# A nanobody against a Sorangium glycogen-binding domain protein

The target is an AMP-activated protein kinase glycogen-binding domain-containing protein from Sorangium.

Target sequence: MKRIKLKLHSDEYHLSAVGFLFEAPAPAADPEGVKPFSIRNTVFPEFDLEPGNYVFRFRIRNGSGKFQLFAFDPKTNQSTRAEYDTASGADGLTFRFTVAP

Starting nanobody, numbered sequentially: QVQLVESGGGLVQAGGSLRLSCAASGSVSSIDAMGWYRQAPGKQRELVAAILRDDYAYYADSVKGRFTISRDNAKNTVYLQMNSLKPGDTAVYYCNLVRYVGTKFEHYWGQGTQVTVSS

In silico complex, binder last:
């Protein structure tokens, strides 16, 4: 397992992403493979994740416009970044990242 | 400890409807998500639908447009409205509750309720 930190950066202070994290190649056969959470601009969740490919499927709340998502390993500083520019309440968005062995 | 009790399963003809309920009791002060999984004979358990504390919901592609998940936070209860049922929906349906604690997720499961869809 590795400790992975997710971060949301936006000029919209209250903007948040709410959704589910899946292990790919989805669909996961493991019932515990679905991990619900939310990310706020000021609160960054950390997860103990097995090596593998992950998809965060989400919607936006409390804001709109440009934001970035990051997934990184604090020990190695390796990261995945994605940029978005969305309408308020945008849904069906995805963020994909890999947890290396 | 969290206890989950499902109800509402049964036998129904194809095209019919059922409503499943799952009530959570015990230490329920920090529920992050509730949902429904199903398992047909000889198949792996699969996620059907899940709903977050703030009402964002996920549906498996096979049930989108036919099933609706909802929750009543005052009763700590989740519902699955199942419409346009097909024989392929026949399975044991399990309620699931997930809590996020520290860096880990805790899962709780009900005992399951049988849904049988006849042609």
């Amino acid at each position: 397992m590795k400790r992975i930190k997710l971060k949301l950066h936006s000029d919209e202070y209250h903007l948040s992403a709410v959704g589910f994290l899946f292990e790919a190649p989805a669909p996961a056969a493991d019932p515990e493979g679905v991990k619900p959470f939310s990310i706020r601009n000021t609160v960054f969740p950390e997860f103990d994740l097995e090596p593998g490919n992950y998809v965060f499927r989400f919607r936006i709340r409390n804001g709109s416009g440009k934001f970035q998502l990051f997934a990184f390993d604090p020990k190695t500083n390796q990261s995945t970044r994605a940029e978005y520019d969305t309408a308020s309440g945008a849904d069906g968005l995805t963020f994909r990242f890999t947890v290396a062995p | 400890q969290v206890q989950l009790v499902e109800s509402g399963g049964g036998l129904v003809q194809a095209g019919g409807s059922l409503r499943l309920s799952c009530a959570a009791s015990g230490s329920v002060s920090s529920i992050d998500a509730m949902g429904w999984y199903r398992q047909a004979p000889g198949k792996q358990r699969e996620l059907v639908a899940a709903i977050l504390r703030d009402d964002y919901a996920y549906y498996a592609d096979s049930v989108k447009g036919r099933f609706t998940i909802s929750r009543d936070n005052a009763k700590n209860t989740v519902y699955l409205q199942m419409n346009s049922l097909k024989p392929g929906d026949t399975a044991v349906y399990y309620c699931n509750l997930v809590r996020y604690v520290g860096t880990k997720f805790e899962h709780y499961w009900g005992q399951g309720t049988q849904v049988t869809v006849s042609s």

All structures and binding outcomes here are computed predictions, not measurements.

## CDR2 and the surface around target Phe20

The first trial gives the binder glutamate in place of Tyr56, arginine in place of Ala57 and serine in place of Thr103. This variant is predicted to bind far worse than the starting design, which remains the incumbent, or best design so far. No reliable pose emerges. In CDR2, Tyr56 lies against the target's Val18, Gly19, Phe20, Phe58 and Arg59 and hydrogen-bonds to its Asp91, while Ala57 only grazes Phe20. In CDR3, Thr103 holds the target's Asp48. Glutamate would replace a broad ring with a negative charge near Asp91, a plausible liability, though any of the mutations could contribute.

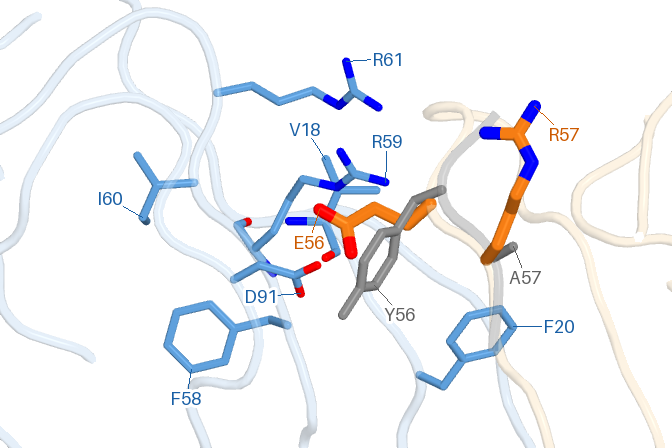
Glutamate 56 and arginine 57 laid onto the earlier pose near target Phe20, Arg59 and Asp91, with old side chains gray, new ones orange and target residues blue. Throughout, dashed lines are the polar contacts of just the one model drawn; only those that persist from model to model count as bonds in the text.

The next trial puts phenylalanine in place of both Leu52 and Tyr58 in CDR2. The variant is classed as strongly lowering predicted affinity and is set aside. Leu52 fits against the target's Val18, Gly19, Phe20 and Pro36, and Tyr58 against its Phe20 and Phe22. A rigid ring at 52 may crowd the site, but without a dependable pose its effect cannot be separated from the loss of the hydroxyl at 58.

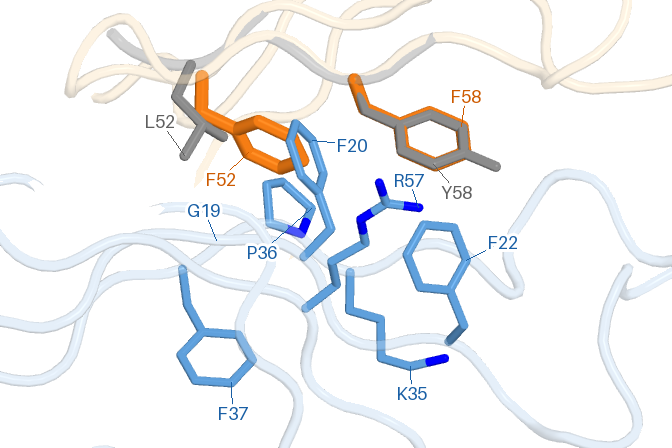
Phenylalanines 52 and 58 laid onto the earlier pose near target Phe20, Phe22 and Pro36.

A trial then combines aspartate in place of Ile31, phenylalanine in place of Tyr56 and tryptophan in place of Phe105. Modelled engagement with the target intensifies, and the variant becomes the incumbent. In CDR3, Trp105 keeps the old contacts with target Lys35, Pro36 and Phe47, extends to Leu21 and Leu49, and hydrogen-bonds to the Pro36 backbone. The indole offers more nonpolar surface and an NH donor that phenylalanine lacks. Phe56 gives up target Val18 and the hydrogen bond to Asp91 but reaches Arg57, so the hydroxyl seems dispensable. In CDR1, where Ile31 had no steady contact, Asp31 just brushes target Pro36. Tryptophan is an attractive explanation, but the gain belongs to the set.

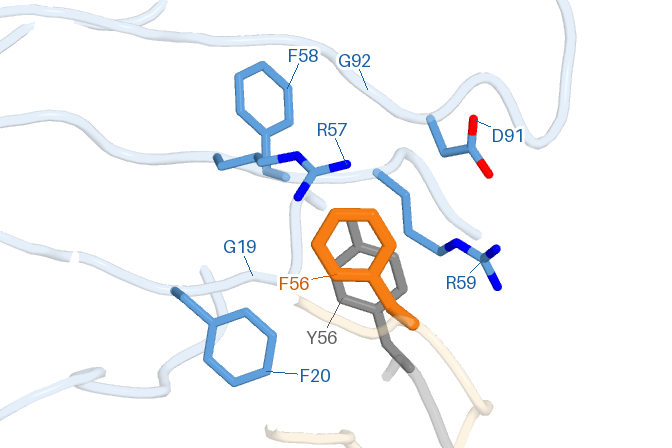
Phenylalanine in place of Tyr56, among target Phe20, Arg57, Phe58, Arg59 and Asp91.

## CDR3 and the strand carrying target Asp48

With tryptophan in place of Ile51 and lysine in place of Thr103, the next variant is expected to bind far worse, and the incumbent stays. The model cannot place it with confidence. Thr103 rests on the target's Arg3, Glu46 and Phe47 and hydrogen-bonds to Asp48 through both backbone and side chain. Lysine might seem suited to the acidic neighbors, yet it lacks threonine's short hydroxyl and brings positive charge near Arg3. Ile51 hardly meets target Phe20, so a bulky ring there might instead disturb the nanobody itself.

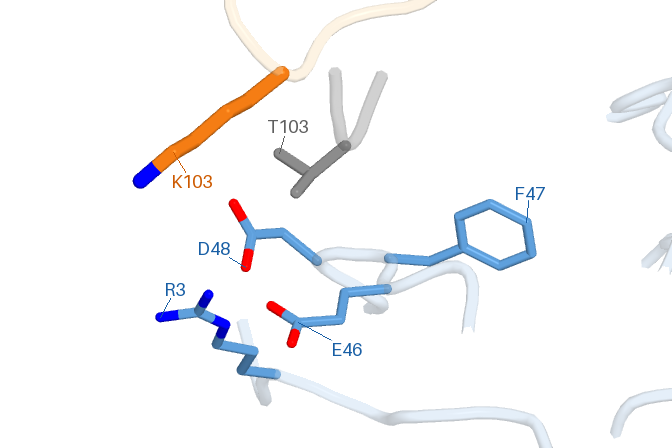
Lysine in place of Thr103, beside target Arg3, Glu46, Phe47 and Asp48.

Also in CDR3, a trial places arginine in place of Tyr100 and alanine in place of Gly102. The variant counts as preserving predicted affinity and does not displace the incumbent. Arg100 retains contact with target Phe47 but loses tyrosine's packing on Pro45 and its hydrogen bond to the Glu46 backbone. Position 102 only skims target Glu46 either way. Tyr100 therefore appears less important than its contacts suggest.

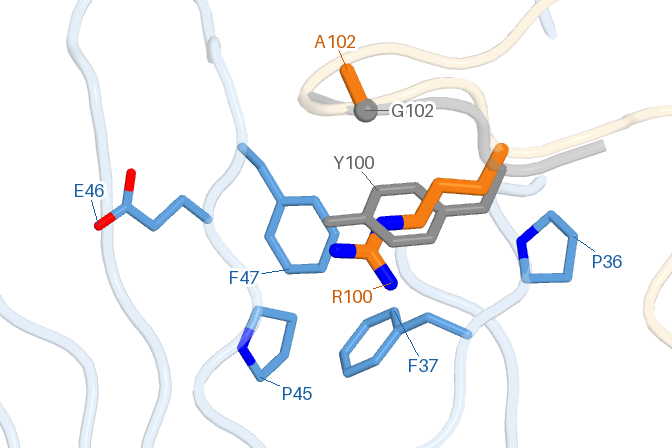
Arginine 100 and alanine 102 near target Pro45, Glu46 and Phe47.

## The CDR loops at target Phe20, Pro36, Arg59 and Arg61

In CDR2, glycine in place of Ala50 is paired with threonine in place of Asp54. Modelled engagement fades sharply, and the pair is dropped. No convincing complex forms. In the incumbent, Ala50 touches target Phe20, while Asp54 lies against target Arg61 and makes a backbone hydrogen bond to Arg59. The mutations remove both a small nonpolar contact and a negative charge beside arginines.

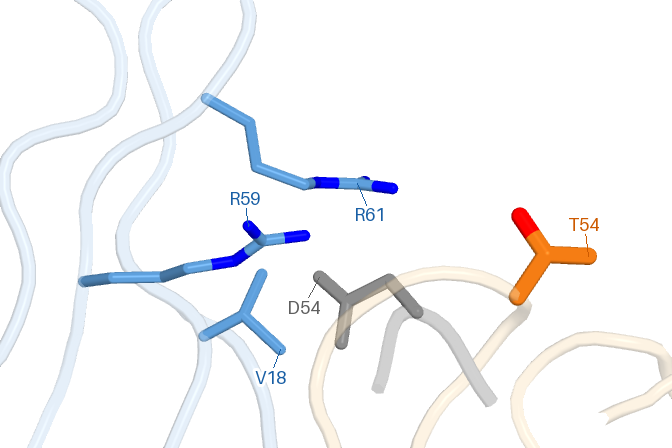
Threonine in place of Asp54, near target Val18, Arg59 and Arg61.

The following trial repeats glycine in place of Ala50, now with asparagine in place of Asp54. It too is predicted to bind far worse and is not kept. Again there is no settled pose. Asparagine nearly preserves aspartate's shape, which points toward the missing charge or the shared glycine, but these trials cannot distinguish the two.

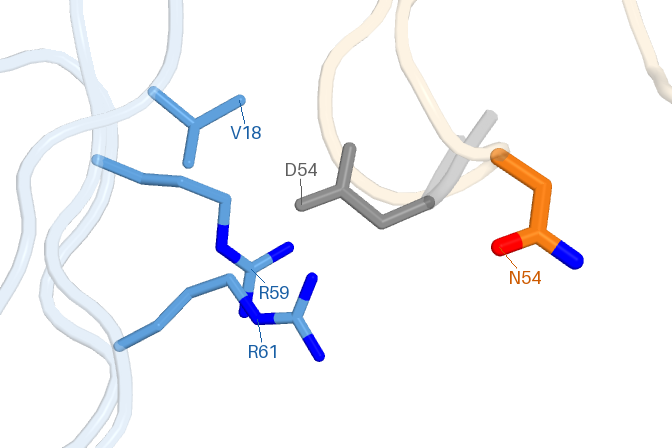
Asparagine in place of Asp54, near target Val18, Arg59 and Arg61.

Back in CDR3, lysine in place of Thr103 is tried with tyrosine in place of Trp105. The variant ranks as strongly affinity-lowering in the prediction, leaving the incumbent unchanged. Its pose is unresolved. Tyrosine probably cannot reproduce the indole's reach and its hydrogen bond to target Pro36, although the similarly sized phenylalanine supports a pose in the starting design. Suspicion thus falls on Lys103, common to two poor variants but never tested alone.

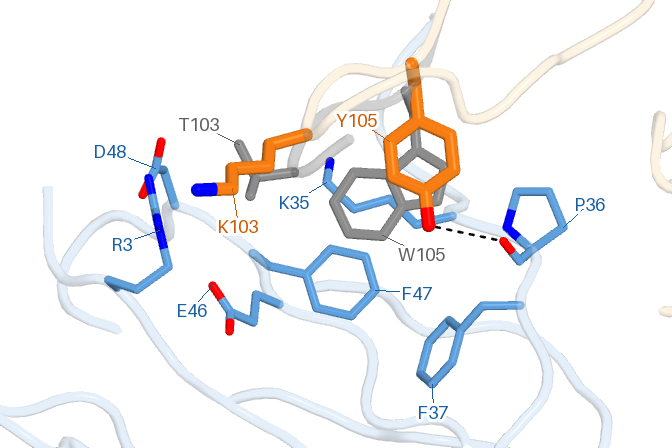
Tyrosine 105 and lysine 103 near target Pro36, Phe47 and Asp48.

Another CDR2 trial introduces proline in place of Leu52 and leucine in place of Phe56. Computed engagement falls steeply, and neither mutation is retained. No trustworthy pose is found. Both original side chains cover the target's Gly19 and Phe20. Proline constrains the backbone and may distort the loop, while leucine offers less flat surface than a ring.

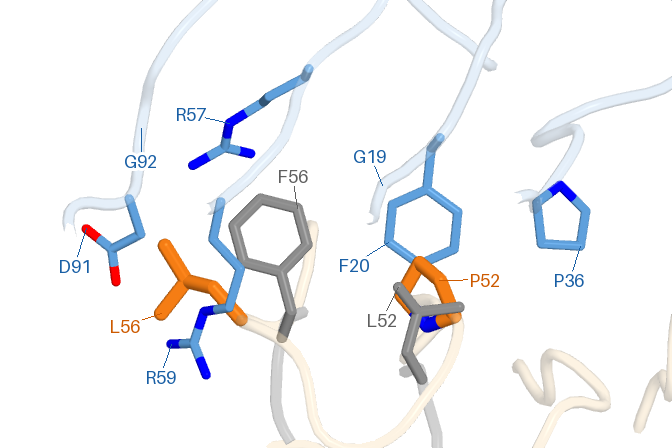
Leucine 56 and proline 52 laid onto the earlier pose near target Gly19, Phe20 and Arg59.

The same positions next receive serine in place of Leu52 and valine in place of Phe56. This variant is predicted to bind far worse, so the incumbent stands. The model again finds no firm placement. Both side chains shrink and one turns polar, presumably leaving the target's Val18 to Phe20 stretch poorly covered.

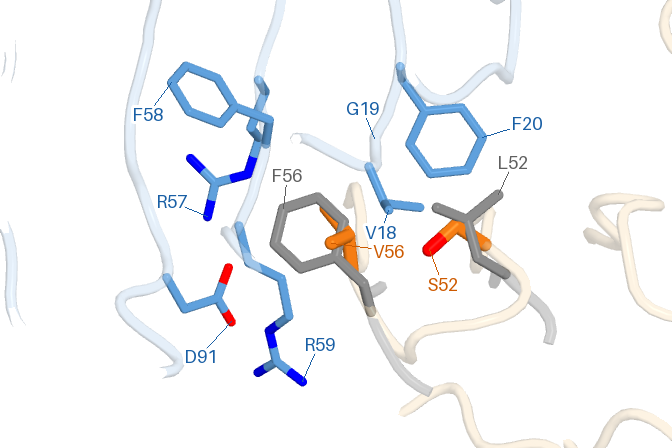
Valine 56 and serine 52 near target Val18, Gly19, Phe20 and Phe58.

A further trial brings isoleucine in place of Leu52 and aspartate in place of Arg53. The variant is rated affinity-enhancing by the prediction and becomes the incumbent. Arg53 had no stable partner, whereas Asp53 forms salt bridges with the target's Arg59 and Arg61. The binder's Asp31 now also pairs with Arg61, and its Asp55 with Arg59, although Asp54 loses its backbone hydrogen bond. Ile52 stays on target Val18 and Phe20, exchanging Gly19 for Pro36. Replacing a positive charge with a negative one beside these arginines plausibly drives the gain, though isoleucine may share in it.

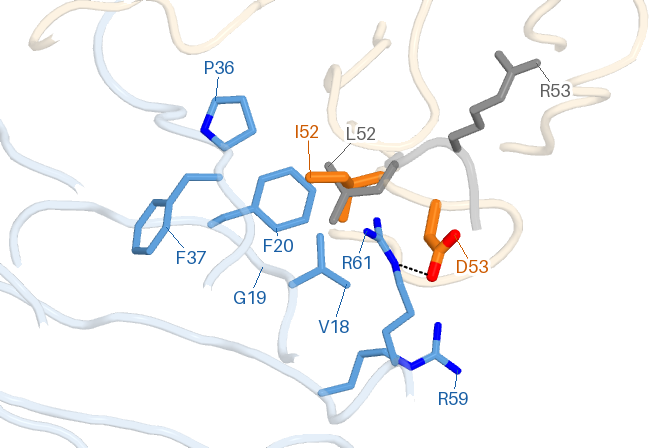
Isoleucine 52 and aspartate 53 with target Val18, Phe20, Pro36, Arg59 and Arg61.

Next come asparagine in place of Asp55 and alanine in place of Phe56. Predicted engagement fades, and the incumbent is retained. Asn55 loses the salt bridge to target Arg59, and Ala56 merely brushes Phe20, where the ring also reached Gly19, Arg57, Phe58, Arg59 and Asp91. Either loss could explain the decline. A pose survives without the ring, hinting that the other mutations mattered in the earlier trials at 56, or that the new salt bridges compensate.

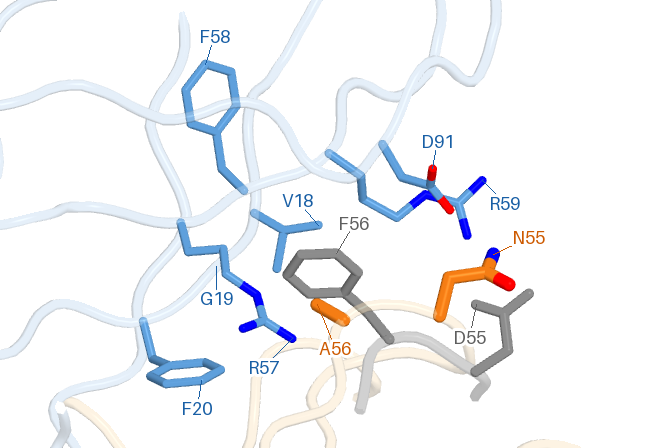
Alanine 56 and asparagine 55 near target Phe20, Arg57, Arg59 and Asp91.

Serine in place of Ala33 in CDR1 is then combined with glycine in place of Ile52. The variant is expected to bind far worse and is discarded. Ser33 keeps target Pro36 but loses Phe20, and Gly52 leaves Val18 and Pro36, scarcely reaching Phe20. The salt bridges from binder Asp31 to target Arg61 and from Asp53 to Arg59 also disappear. This suggests that nonpolar packing here helps position the neighboring charges.

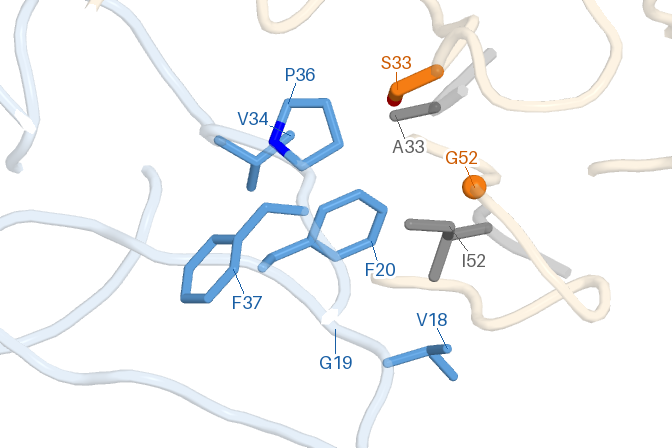
Glycine 52 and serine 33 near target Val18, Phe20 and Pro36.

## The target's Glu32 to Pro36 segment and neighboring contacts

In CDR3, a trial sets proline in place of Tyr100 and arginine in place of His107. The variant is classed as enhancing predicted affinity and takes over as incumbent. His107 rested on target Pro31, whereas the longer Arg107 hydrogen-bonds to the backbone of Glu32 and Val34, a natural role for a guanidinium group facing carbonyls. Pro100 surrenders tyrosine's packing and its hydrogen bond to target Glu46, only grazing Pro36 and Phe47. As with arginine at 100, those contacts seem expendable. Proline may also stiffen the loop, so Arg107 cannot take sole credit.

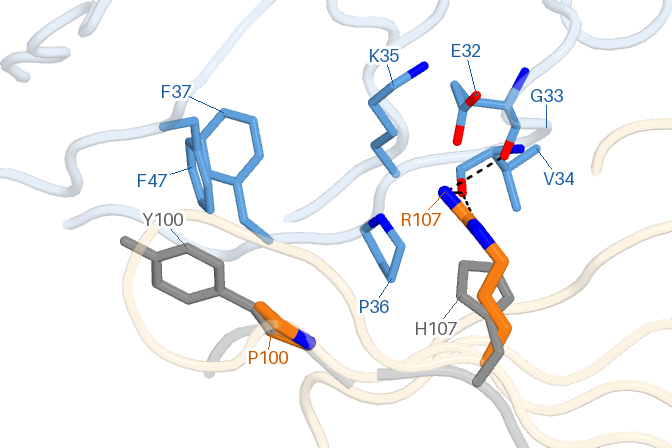
Proline 100 and arginine 107 near target Glu32, Val34, Pro36 and Phe47.

The next trial uses glutamate in place of Asp53 in CDR2 and isoleucine in place of Val98 in CDR3. Modelled engagement remains about steady, and the incumbent stays. Glu53 keeps the salt bridges to target Arg59 and Arg61, suggesting that charge matters more than length here. Ile98 adds target Val34 to the existing Pro36 contact without evident benefit.

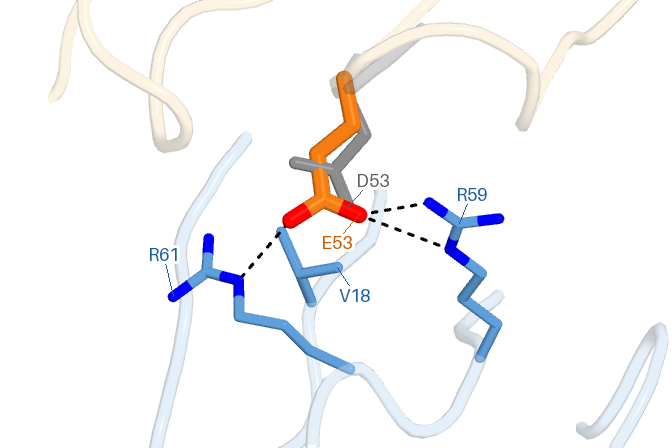
Glutamate in place of Asp53, near target Val18, Arg59 and Arg61.

With valine in place of Ala33 and tyrosine in place of Asp55, the variant is predicted to bind worse and is not adopted. Val33 touches the same target residues as alanine, Phe20 and Pro36. Tyr55 lies against target Arg59 but cannot form a salt bridge, and binder Ala57 loses its backbone hydrogen bond to target Arg57. Both trials that neutralize Asp55 decline, which supports a role for its charge, although each carries another mutation.

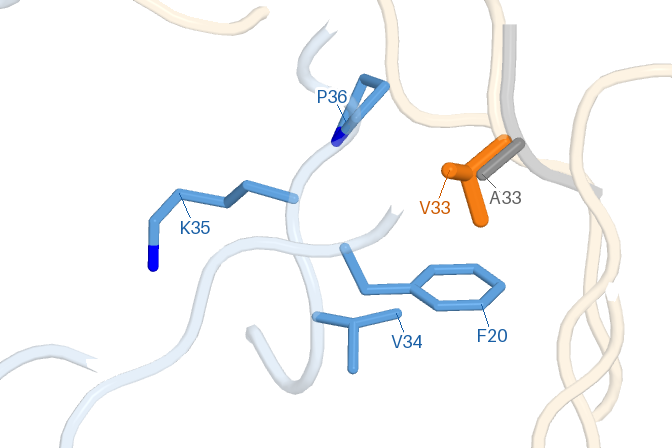
Valine in place of Ala33, near target Phe20, Val34 and Pro36.

## What the target wants from a binder

The best design carries Asp31, Ile52, Asp53, Phe56, Pro100, Trp105 and Arg107. It is predicted to bind far better than the starting nanobody, with a confidently modelled interface.

Its sequence: QVQLVESGGGLVQAGGSLRLSCAASGSVSSDDAMGWYRQAPGKQRELVAAIIDDDFAYYADSVKGRFTISRDNAKNTVYLQMNSLKPGDTAVYYCNLVRPVGTKWERYWGQGTQVTVSS

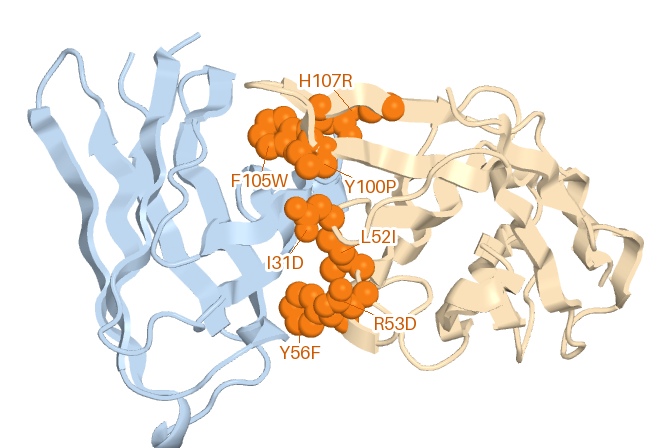
The whole final complex, with the target pale blue, the binder pale orange and side chains that differ from the start as orange spheres.

The predictions favor nonpolar cover over the target's Val18, Phe20 and Pro36: alanine at binder positions 33 and 50, isoleucine or leucine at 52, and an aromatic ring at 56. Beside this patch, target Arg59 and Arg61 call for acidic partners, supplied by Asp31, Asp55 and either aspartate or glutamate at 53.

In CDR3, they favor Thr103 and Lys104 against target Asp48, tryptophan at 105 against Pro36 and Phe47, and arginine at 107 toward the backbone of Glu32 and Val34. Position 100 accepts very different side chains.

The predictions disfavor variants with glycine at 50, a small, aromatic or proline residue at 52, no charge at 54 or 55, no ring at 56, or a replacement for Thr103. Since every trial combines mutations, these preferences are inferences, firmest where several variants agree.